# Substitutions in a minibinder against an RpiR family regulator

A loop phenylalanine stood out in the site on the target, an RpiR family transcriptional regulator from Bacilli. The starting design, a 67-residue helical minibinder, gathered side chains around this ring and extended across the neighbouring helices and loops. All structures and binding outcomes here came from computation, and none was measured.

Target sequence: MSVLSHMDSMKKDMSAAEKKIYRFICDNKESIPNMTASEIAAGAGSSAPTVVRFSKKMGYNSLTAFKISLSAETKQPAEITGYSDVDPNDPFQVLKHKVATNAQFTISETSELFNEKIFNETCKLIESANFCFVSGIGASRLAADDFAQKWTRLGKNVVYETDYNLLLPQLVTNAKHSVLFLVSNSGKTPEMVAFAETAKSLGIPIIALTQFGQNRLSKLADIHLQTSRPMEAEARSAATNSIIAQFITIDLLFYLYTRRNQKYAKKILNTRHAIDTYRQKYF

Starting binder sequence: SLEERLREGYPDIYEDVEYYDRHIEATGVEINSFVNYLMKRLIYYYNLSKEEAKEIIQNAAKVVSQQ

Predicted structure:
């Protein structure tokens, strides 16, 4: 039974205060999921405790669960075609379509998990740090390296390192005014967890970029940036969509960071000019 | 039970709803965006209709809220 139909069926058993909340929800159903209990109460002419009790009366032990159910009922998602895994025998046009569609879906799904406040906090943390240490292993090292080359162009002191013999001593010696950025799709990569544990013991703030959900890195991190969970493909050699999700996340972060101060645009131009001058002079 | 069917059939969805309900502030994801994320996953990876996806999400939210 839908949330709205269930509430309507209980209308005879509602108090006057409950009927105010019911009417406000029905008149504003698309907005309710993003409203706090206090905001709903203000709109209904009621109180926050009464709003919470109303959700419990409707069979939801949390207002969050009530709002999830209402959101699901009122949402009109865009048309989505079903997943098609790649096949070794796919003709080129079919393969091209599957690869492009799967990548586009990964970006679309991951973008639902982006949050402006968390991305701005991430930018502030990186900006305040004198040193930014960044690491990742396997395919995730590519995203870590992309972060490093981007922030180097902004004038940040970036140490991209995966060898614990080199990274751990640098964390110890540069603990003050540093940040550690770790990329691990699973959030369980042993080397990344070990780096996070060391950074935590030293008081170094940790940013972790992982798939959505709780994992070892998200428990250790001060900031958790999250991607979608791409389906594990039967065809191998690449968790390719997880890399795409990591790249788009870092690219959005880079765009938000660069617009924080006009000096960053100037630093990008100056570093490009230096490289262009070298190429012209030395071939 | 409903919970057992959700955990067996849609373990990632159940786990994500459970995590979100317990850690909404830590995720930083607004409820409408989280629901869009779940809808997209259910339709795309599980090949469900929109109506089937809504039902799975609503069942997961209700079951998780009763813990």
């Amino acid at each position: 039974m839908s949330v709205l139909s269930h509430m309507d069926s209980m209308k005879k058993d509602m108090s006057a205060a409950e009927k105010k909340i019911y009417r406000f929800i029905c008149d504003n159903k698309e907005s309710i999921p993003n409203m706090t209990a206090s905001e709903i109460a203000a709109g209904a002419g009621s109180s926050a405790p009464t709003v919470v009790r109303f959700s419990k009366k409707m069979g939801y032990n949390s207002l969050t669960a009530f709002k999830i159910s209402l959101s699901a009922e009122t949402k009109q998602p865009a048309e989505i075609t079903g997943y098609s895994d790649v096949d070794p025998n796919d003709p080129f046009q079919v393969l091209k379509h599957k690869v492009a569609t799967n990548a586009q879906f990964t970006i679309s799904e991951t973008s639902e998990l982006f949050n402006e406040k968390i991305f701005n906090e991430t930018c502030k943390l990186i900006e305040s740090a004198n040193f930014c240490f960044v690491s990742g292993i396997g395919a995730s090292r590519l995203a870590a390296d992309d972060f490093a080359q981007k922030w180097t162009r902004l004038g940040k002191n970036v140490v991209y390192e995966t060898d614990y013999n080199l990274l751990l001593p640098q964390l110890v010696t540069n603990a003050k005014h540093s940040v550690l950025f770790l990329v691990s799709n699973s959030g369980k990569t042993p080397e990344m967890v070990a780096f996070a544990e060391t950074a935590k013991s030293l008081g170094i703030p940790i940013i972790a970029l992982t798939q959505f959900g709780q994992n070892r890195l998200s428990k250790l991190a001060d900031i958790h940036l999250q991607t979608s969970r791409p389906m594990e493909a039967e065809a191998r050699s690449a968790a390719t969509n997880s890399i795409i999700a990591q790249f788009i996340t870092i690219d959005l972060l880079f765009y938000l960071y660069t617009r924080r101060n006009q000096k960053y645009a100037k630093k990008i131009l100056n570093t490009r000019h230096a490289i262009d001058t070298y190429r012209q002079k030395y071939f | 039970s409903l919970e057992e069917r959700l955990r067996e059939g849609y373990p990632d969805i159940y786990e994500d709803v459970e995590y979100y309900d317990r850690h909404i502030e830590a995720t930083g994801v607004e409820i409408n965006s989280f629901v869009n994320y779940l809808m997209k996953r259910l339709i795309y990876y599980y090949n469900l209709s929109k109506e089937e996806a809504k039902e799975i999400i609503q069942n997961a939210a209700k079951v998780v809220s009763q813990q």

Each variant was built on the incumbent, the best design up to that point, and compared with it. Substitutions always refer to the binder.

## 1. V29->F + V35->H + K40->F + K54->Y

Predicted binding was greatly reduced, and no reliable complex emerged. In the starting design, binder V29 had touched target L113, V35 had rested on target I68, S71 and A72, and K54 had lain against target A72 and E73. Binder K40 had formed a salt bridge with target E112 and a hydrogen bond to target S108. A phenyl ring can supply neither, a plausible cost, though no single substitution could be blamed.

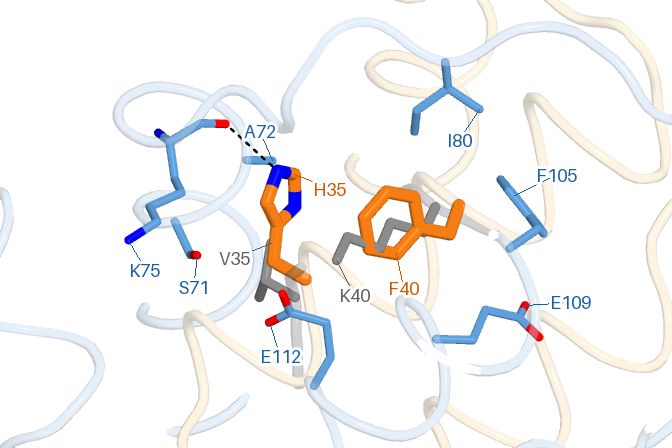
K40->F and V35->H near target S71, A72, F105 and E112, with old side chains gray, new ones orange and target residues blue. In every panel, a dashed line is a polar contact in that particular model; the description keeps to bonds found in a majority of the models.

## 2. Y45->V

This substitution left predicted binding unchanged and was not kept. Valine in binder helix 3 met target Y83, F105 and M231 just as tyrosine had, suggesting that the ring and hydroxyl were dispensable.

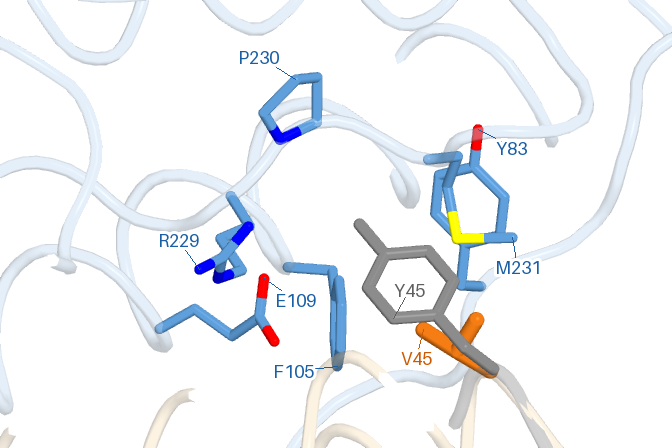
Y45->V beside target Y83, F105 and M231.

## 3. V29->F + S33->N + Y45->Q

The variant was predicted to bind about as tightly as the incumbent, which stayed. In the binder loop, F29 reached beyond target L113 to F212 and Q226, while binder T27 lost its contacts with those same residues, possibly an even trade. Binder N33, like serine, only grazed target E112. Binder Q45 kept target M231 but gave up Y83 and F105.

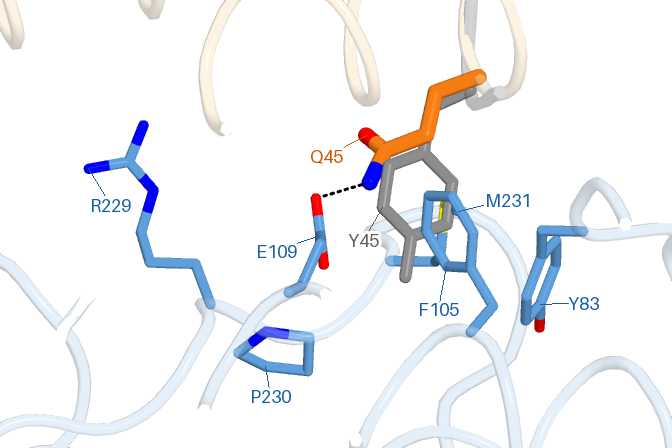
Y45->Q with target Y83, F105 and M231.

## 4. Y19->L

Leucine reduced predicted binding and was dropped. Y19, in binder helix 2, had covered the target loop of F212, G213 and Q214. The variant could not be placed with confidence, so its contacts were unknown, but a flat ring may fit this loop better than a shorter, branched side chain.

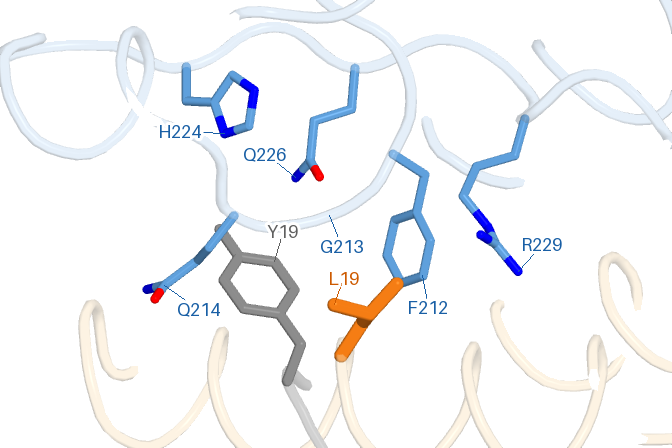
Y19->L at target F212, G213 and Q214.

## 5. I31->Y

Predicted binding was unchanged, so isoleucine remained. At the start of binder helix 3, I31 had nestled against target P33, K67 and I68. Tyrosine preserved those contacts and added a hydrogen bond to target T64 and a backbone hydrogen bond to target N34. There was evidently room for a ring, but the extra contacts brought no net benefit.

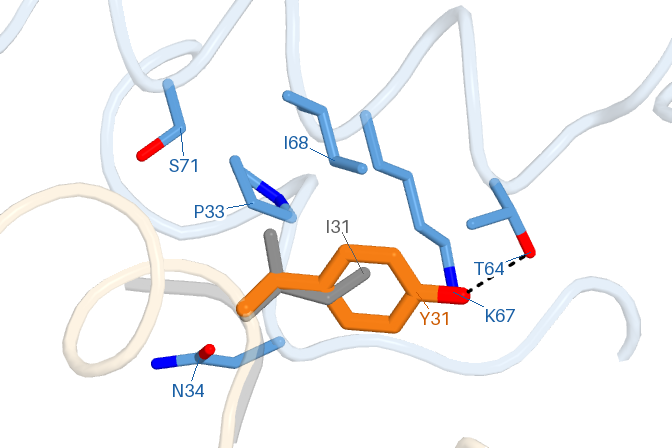
I31->Y among target P33, T64, K67 and I68.

## 6. K54->T

Predicted binding was greatly improved, and this variant became the incumbent. Threonine in binder helix 4 lay against target A72 and E73, as lysine had, and added a hydrogen bond to the A72 backbone. A short hydroxyl-bearing side chain may suit this close approach because it has less flexibility to lose on binding. Elsewhere, binder E15 gained a salt bridge with target R229, so the benefit may not have been wholly local.

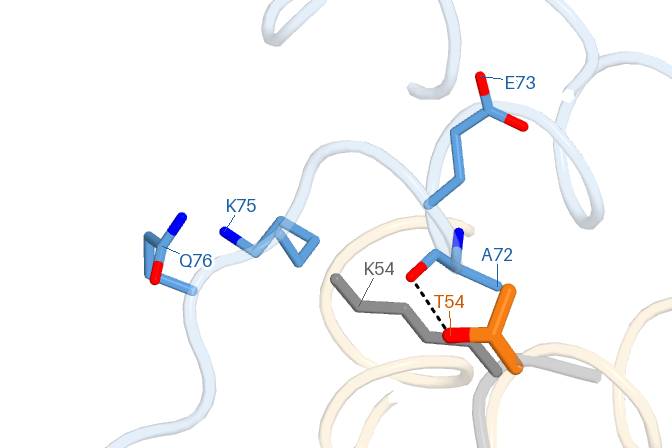
K54->T beside target A72 and E73.

## 7. I31->T

This variant was predicted to bind much more weakly and was set aside. Binder T31 retained isoleucine's contacts with target P33, N34, K67 and I68, and even added a hydrogen bond to the P33 backbone. Farther away, binder Y20 and T27 lost touch with target F212. The local contacts did not explain so large a drop.

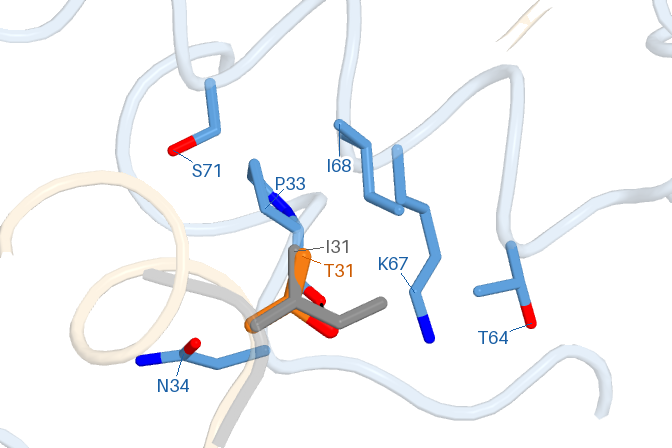
I31->T near target P33, N34, K67 and I68.

## 8. K40->R

Predicted binding was reduced, and lysine was retained. Arginine in binder helix 3 preserved the salt bridge with target E112 and added packing against target F105 and E109. However, it lacked lysine's hydrogen bonds to the side chain and backbone of target S108. Positive charge alone seemed insufficient, perhaps because lysine's compact ammonium group fitted this spot better than a broad guanidinium group.

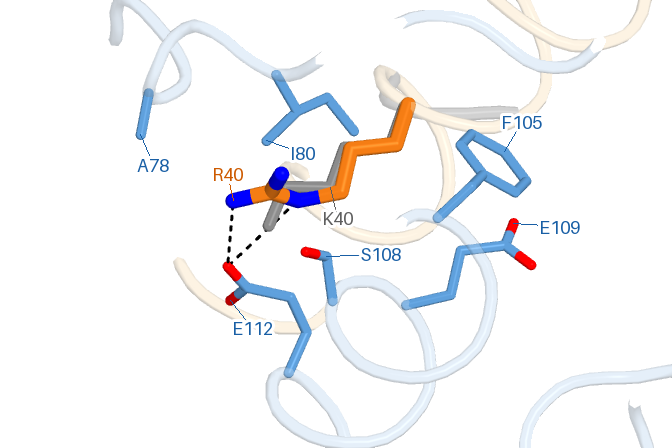
K40->R among target F105, S108, E109 and E112.

## 9. E30->R + Y44->R + I57->Y

Together these substitutions sharply reduced predicted binding, and none was kept. Binder E30, in a loop, had hydrogen-bonded to target N34. Binder Y44 in helix 3 had packed against target I80, G82 and F105, and binder I57 in helix 4 against target A72. The binder shifted to a different pose in which none of the new residues held a consistent contact, leaving the cause unresolved.

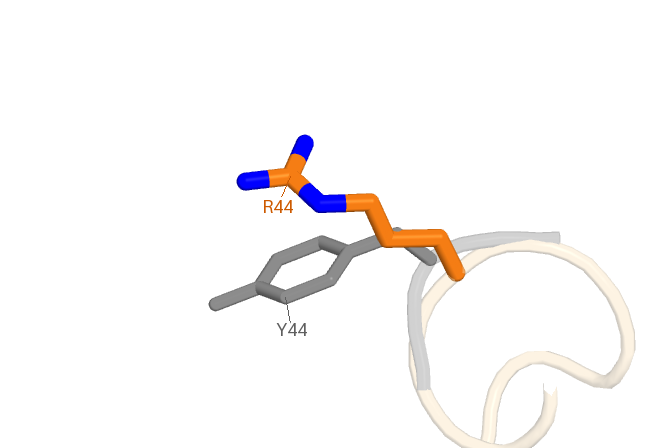
Y44->R with the old binder laid onto the new pose, where no target residue is near enough to be drawn.

## 10. I31->T + Y44->G + N47->K

The combination was predicted to bind more tightly and became the incumbent. Binder T31 again added a hydrogen bond to the backbone of target P33. Binder G44 surrendered tyrosine's packing but kept the backbone-to-backbone hydrogen bond with target Y83. In the following binder loop, K47 also bonded to that backbone, where asparagine had found no lasting partner.

Since I31->T alone had been strongly unfavorable, the changes at 44 and 47 presumably offset or altered its effect, although their shares were not separated.

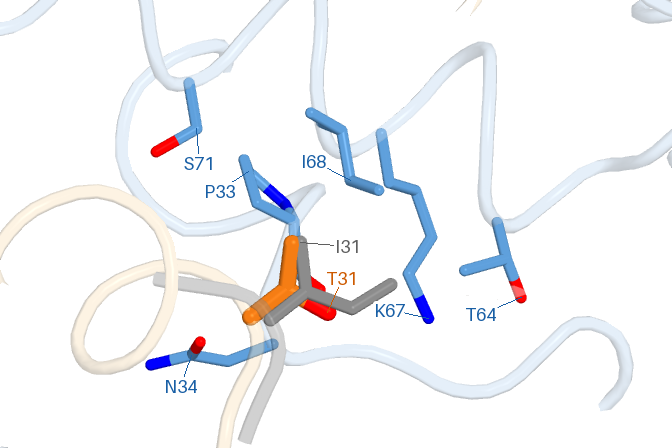
I31->T with target P33, N34, K67 and I68.

## 11. K62->Y

Tyrosine improved predicted binding and was carried forward. Near the end of binder helix 4, both the old and new side chains leaned on target Y60, and binder S65 now joined in. An aromatic ring probably offered the target tyrosine a broader, more rigid surface than lysine had.

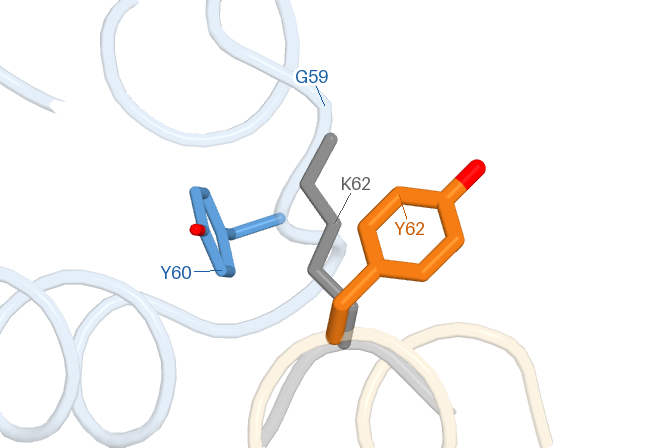
K62->Y beside target G59 and Y60.

## 12. R41->N

With asparagine, the design was predicted to bind more weakly, so the incumbent stood. R41 in binder helix 3 had formed a salt bridge with target E109, hydrogen-bonded to the backbone of target R229 and touched target M231. Binder N41 managed only a hydrogen bond to E109. Spanning from the target helix to the adjacent loop appeared to depend on arginine's length and charge.

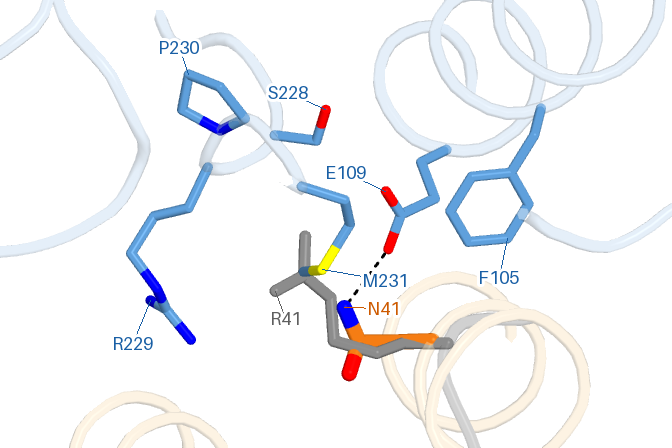
R41->N near target E109, R229 and M231.

## 13. Y19->F + I24->P + I43->A

Predicted binding was essentially unchanged, and the variant was not adopted. Binder F19 covered target F212, G213 and Q214 as tyrosine had. Set beside the leucine result, this suggested that the ring mattered more than the hydroxyl. Binder P24, like isoleucine, hardly reached target T64, and binder A43 still met target I80. Proline often disrupts helices, but no net penalty appeared in this combination.

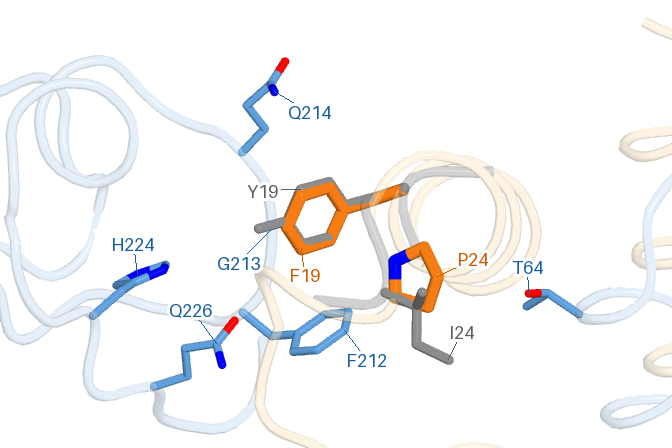
Y19->F and I24->P with target T64, F212, G213 and Q214.

## 14. T31->V + N36->Q + G44->Y + Y45->L

These helix 3 substitutions greatly reduced predicted binding and were discarded. Binder V31 lost threonine's hydrogen bond to target P33, while binder Q36 stayed on target E112 and gained a bond to the backbone of target Q76. Binder L45 added target F105 to its neighbours. Binder Y44 recovered packing against target I80, G82 and F105 but lacked glycine's backbone bond with target Y83. That loss may have mattered, although tyrosine had supported the bond in earlier designs and no substitution was isolated.

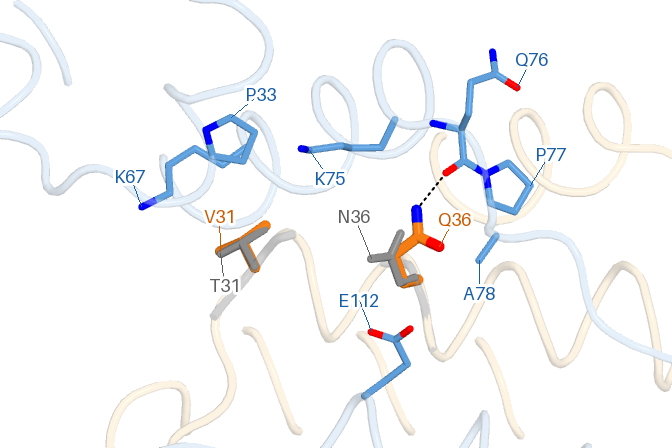
T31->V and N36->Q near target P33, K67, Q76 and E112.

## 15. F34->Y

The added hydroxyl reduced predicted binding severely, and phenylalanine stayed. F34 in binder helix 3 had bridged target I68 and F212, whereas tyrosine touched only F212. A likely reading was that this nonpolar space offered the hydroxyl neither room nor a hydrogen-bonding partner.

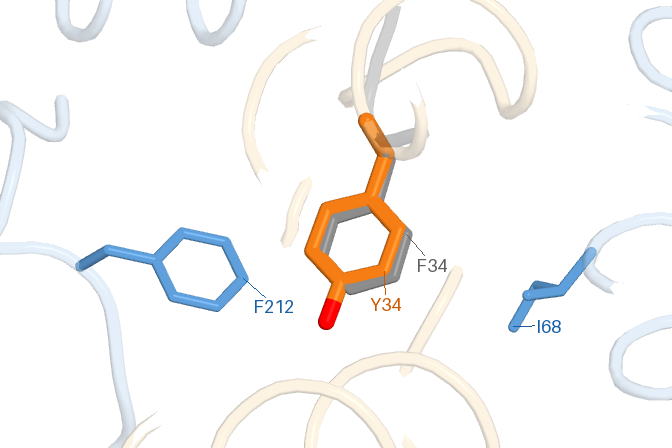
F34->Y with target I68 and F212.

## 16. H23->N + I24->E + E30->T + T31->V

Predicted binding was improved, making this variant the incumbent. In binder helix 2, N23 gave up histidine's marginal contact with target Q214. Where I24 had only brushed target T64, binder E24 packed against it, hydrogen-bonded to it and formed a salt bridge with target K67. Binder T30 stayed against target N34, and binder V31 kept threonine's packing without its bond to target P33. The glutamate's polar contacts offered the most visible explanation, but it was never tested alone.

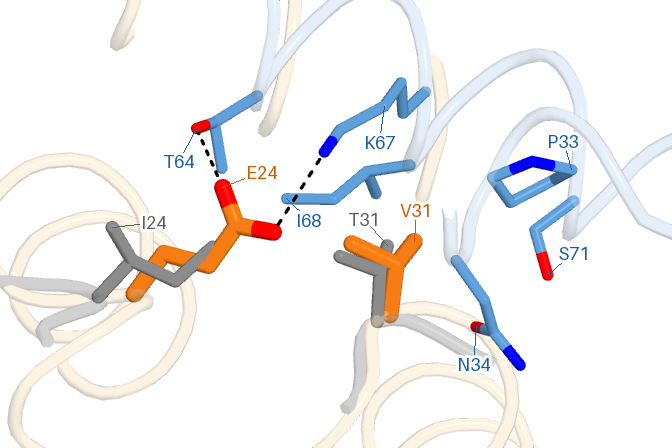
T31->V and I24->E among target P33, T64, K67 and I68.

## The resulting design

Variant 16 was the best overall and was predicted to bind much more tightly than the start, with a confidently modelled interface. It carried H23->N + I24->E + E30->T + I31->V + Y44->G + N47->K + K54->T + K62->Y.

Final binder sequence: SLEERLREGYPDIYEDVEYYDRNEEATGVTVNSFVNYLMKRLIGYYKLSKEEATEIIQNAAYVVSQQ

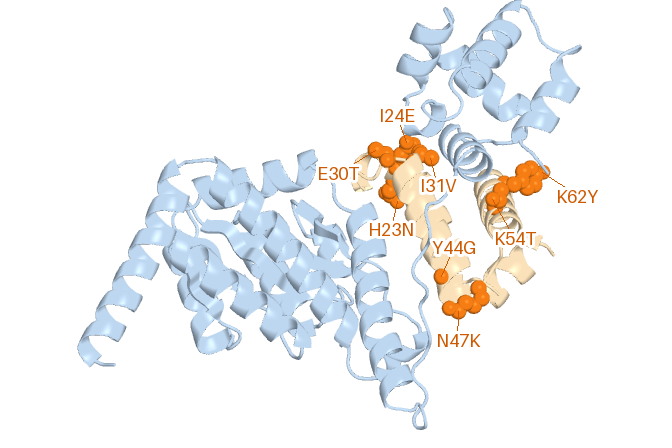
The whole final complex, with the target pale blue, the binder pale orange and side chains that differ from the start as orange spheres.

## What this target wants from a binder

Around target F212, the predictions favored an aromatic ring at binder position 19 and phenylalanine at 34. At the target's acidic E109 and E112, they favored binder K40 and R41, each combining a salt bridge with hydrogen bonding. On binder helix 4, they preferred a short threonine at 54 against target A72 and tyrosine at 62 against target Y60, both supported by single substitutions.

Support came only from combinations for binder E24 facing target K67, and for binder G44 and K47 along the backbone of target Y83. Binder position 45 tolerated varied side chains, while position 31 accepted isoleucine or tyrosine and gave mixed results with threonine or valine, depending on the accompanying changes.

The predictions argued against leucine at binder position 19, threonine introduced alone at 31, a hydroxyl on the ring at 34, arginine at 40 and a short, neutral side chain at 41. Even seemingly conservative swaps were costly where a side chain appeared closely matched to its target neighbours.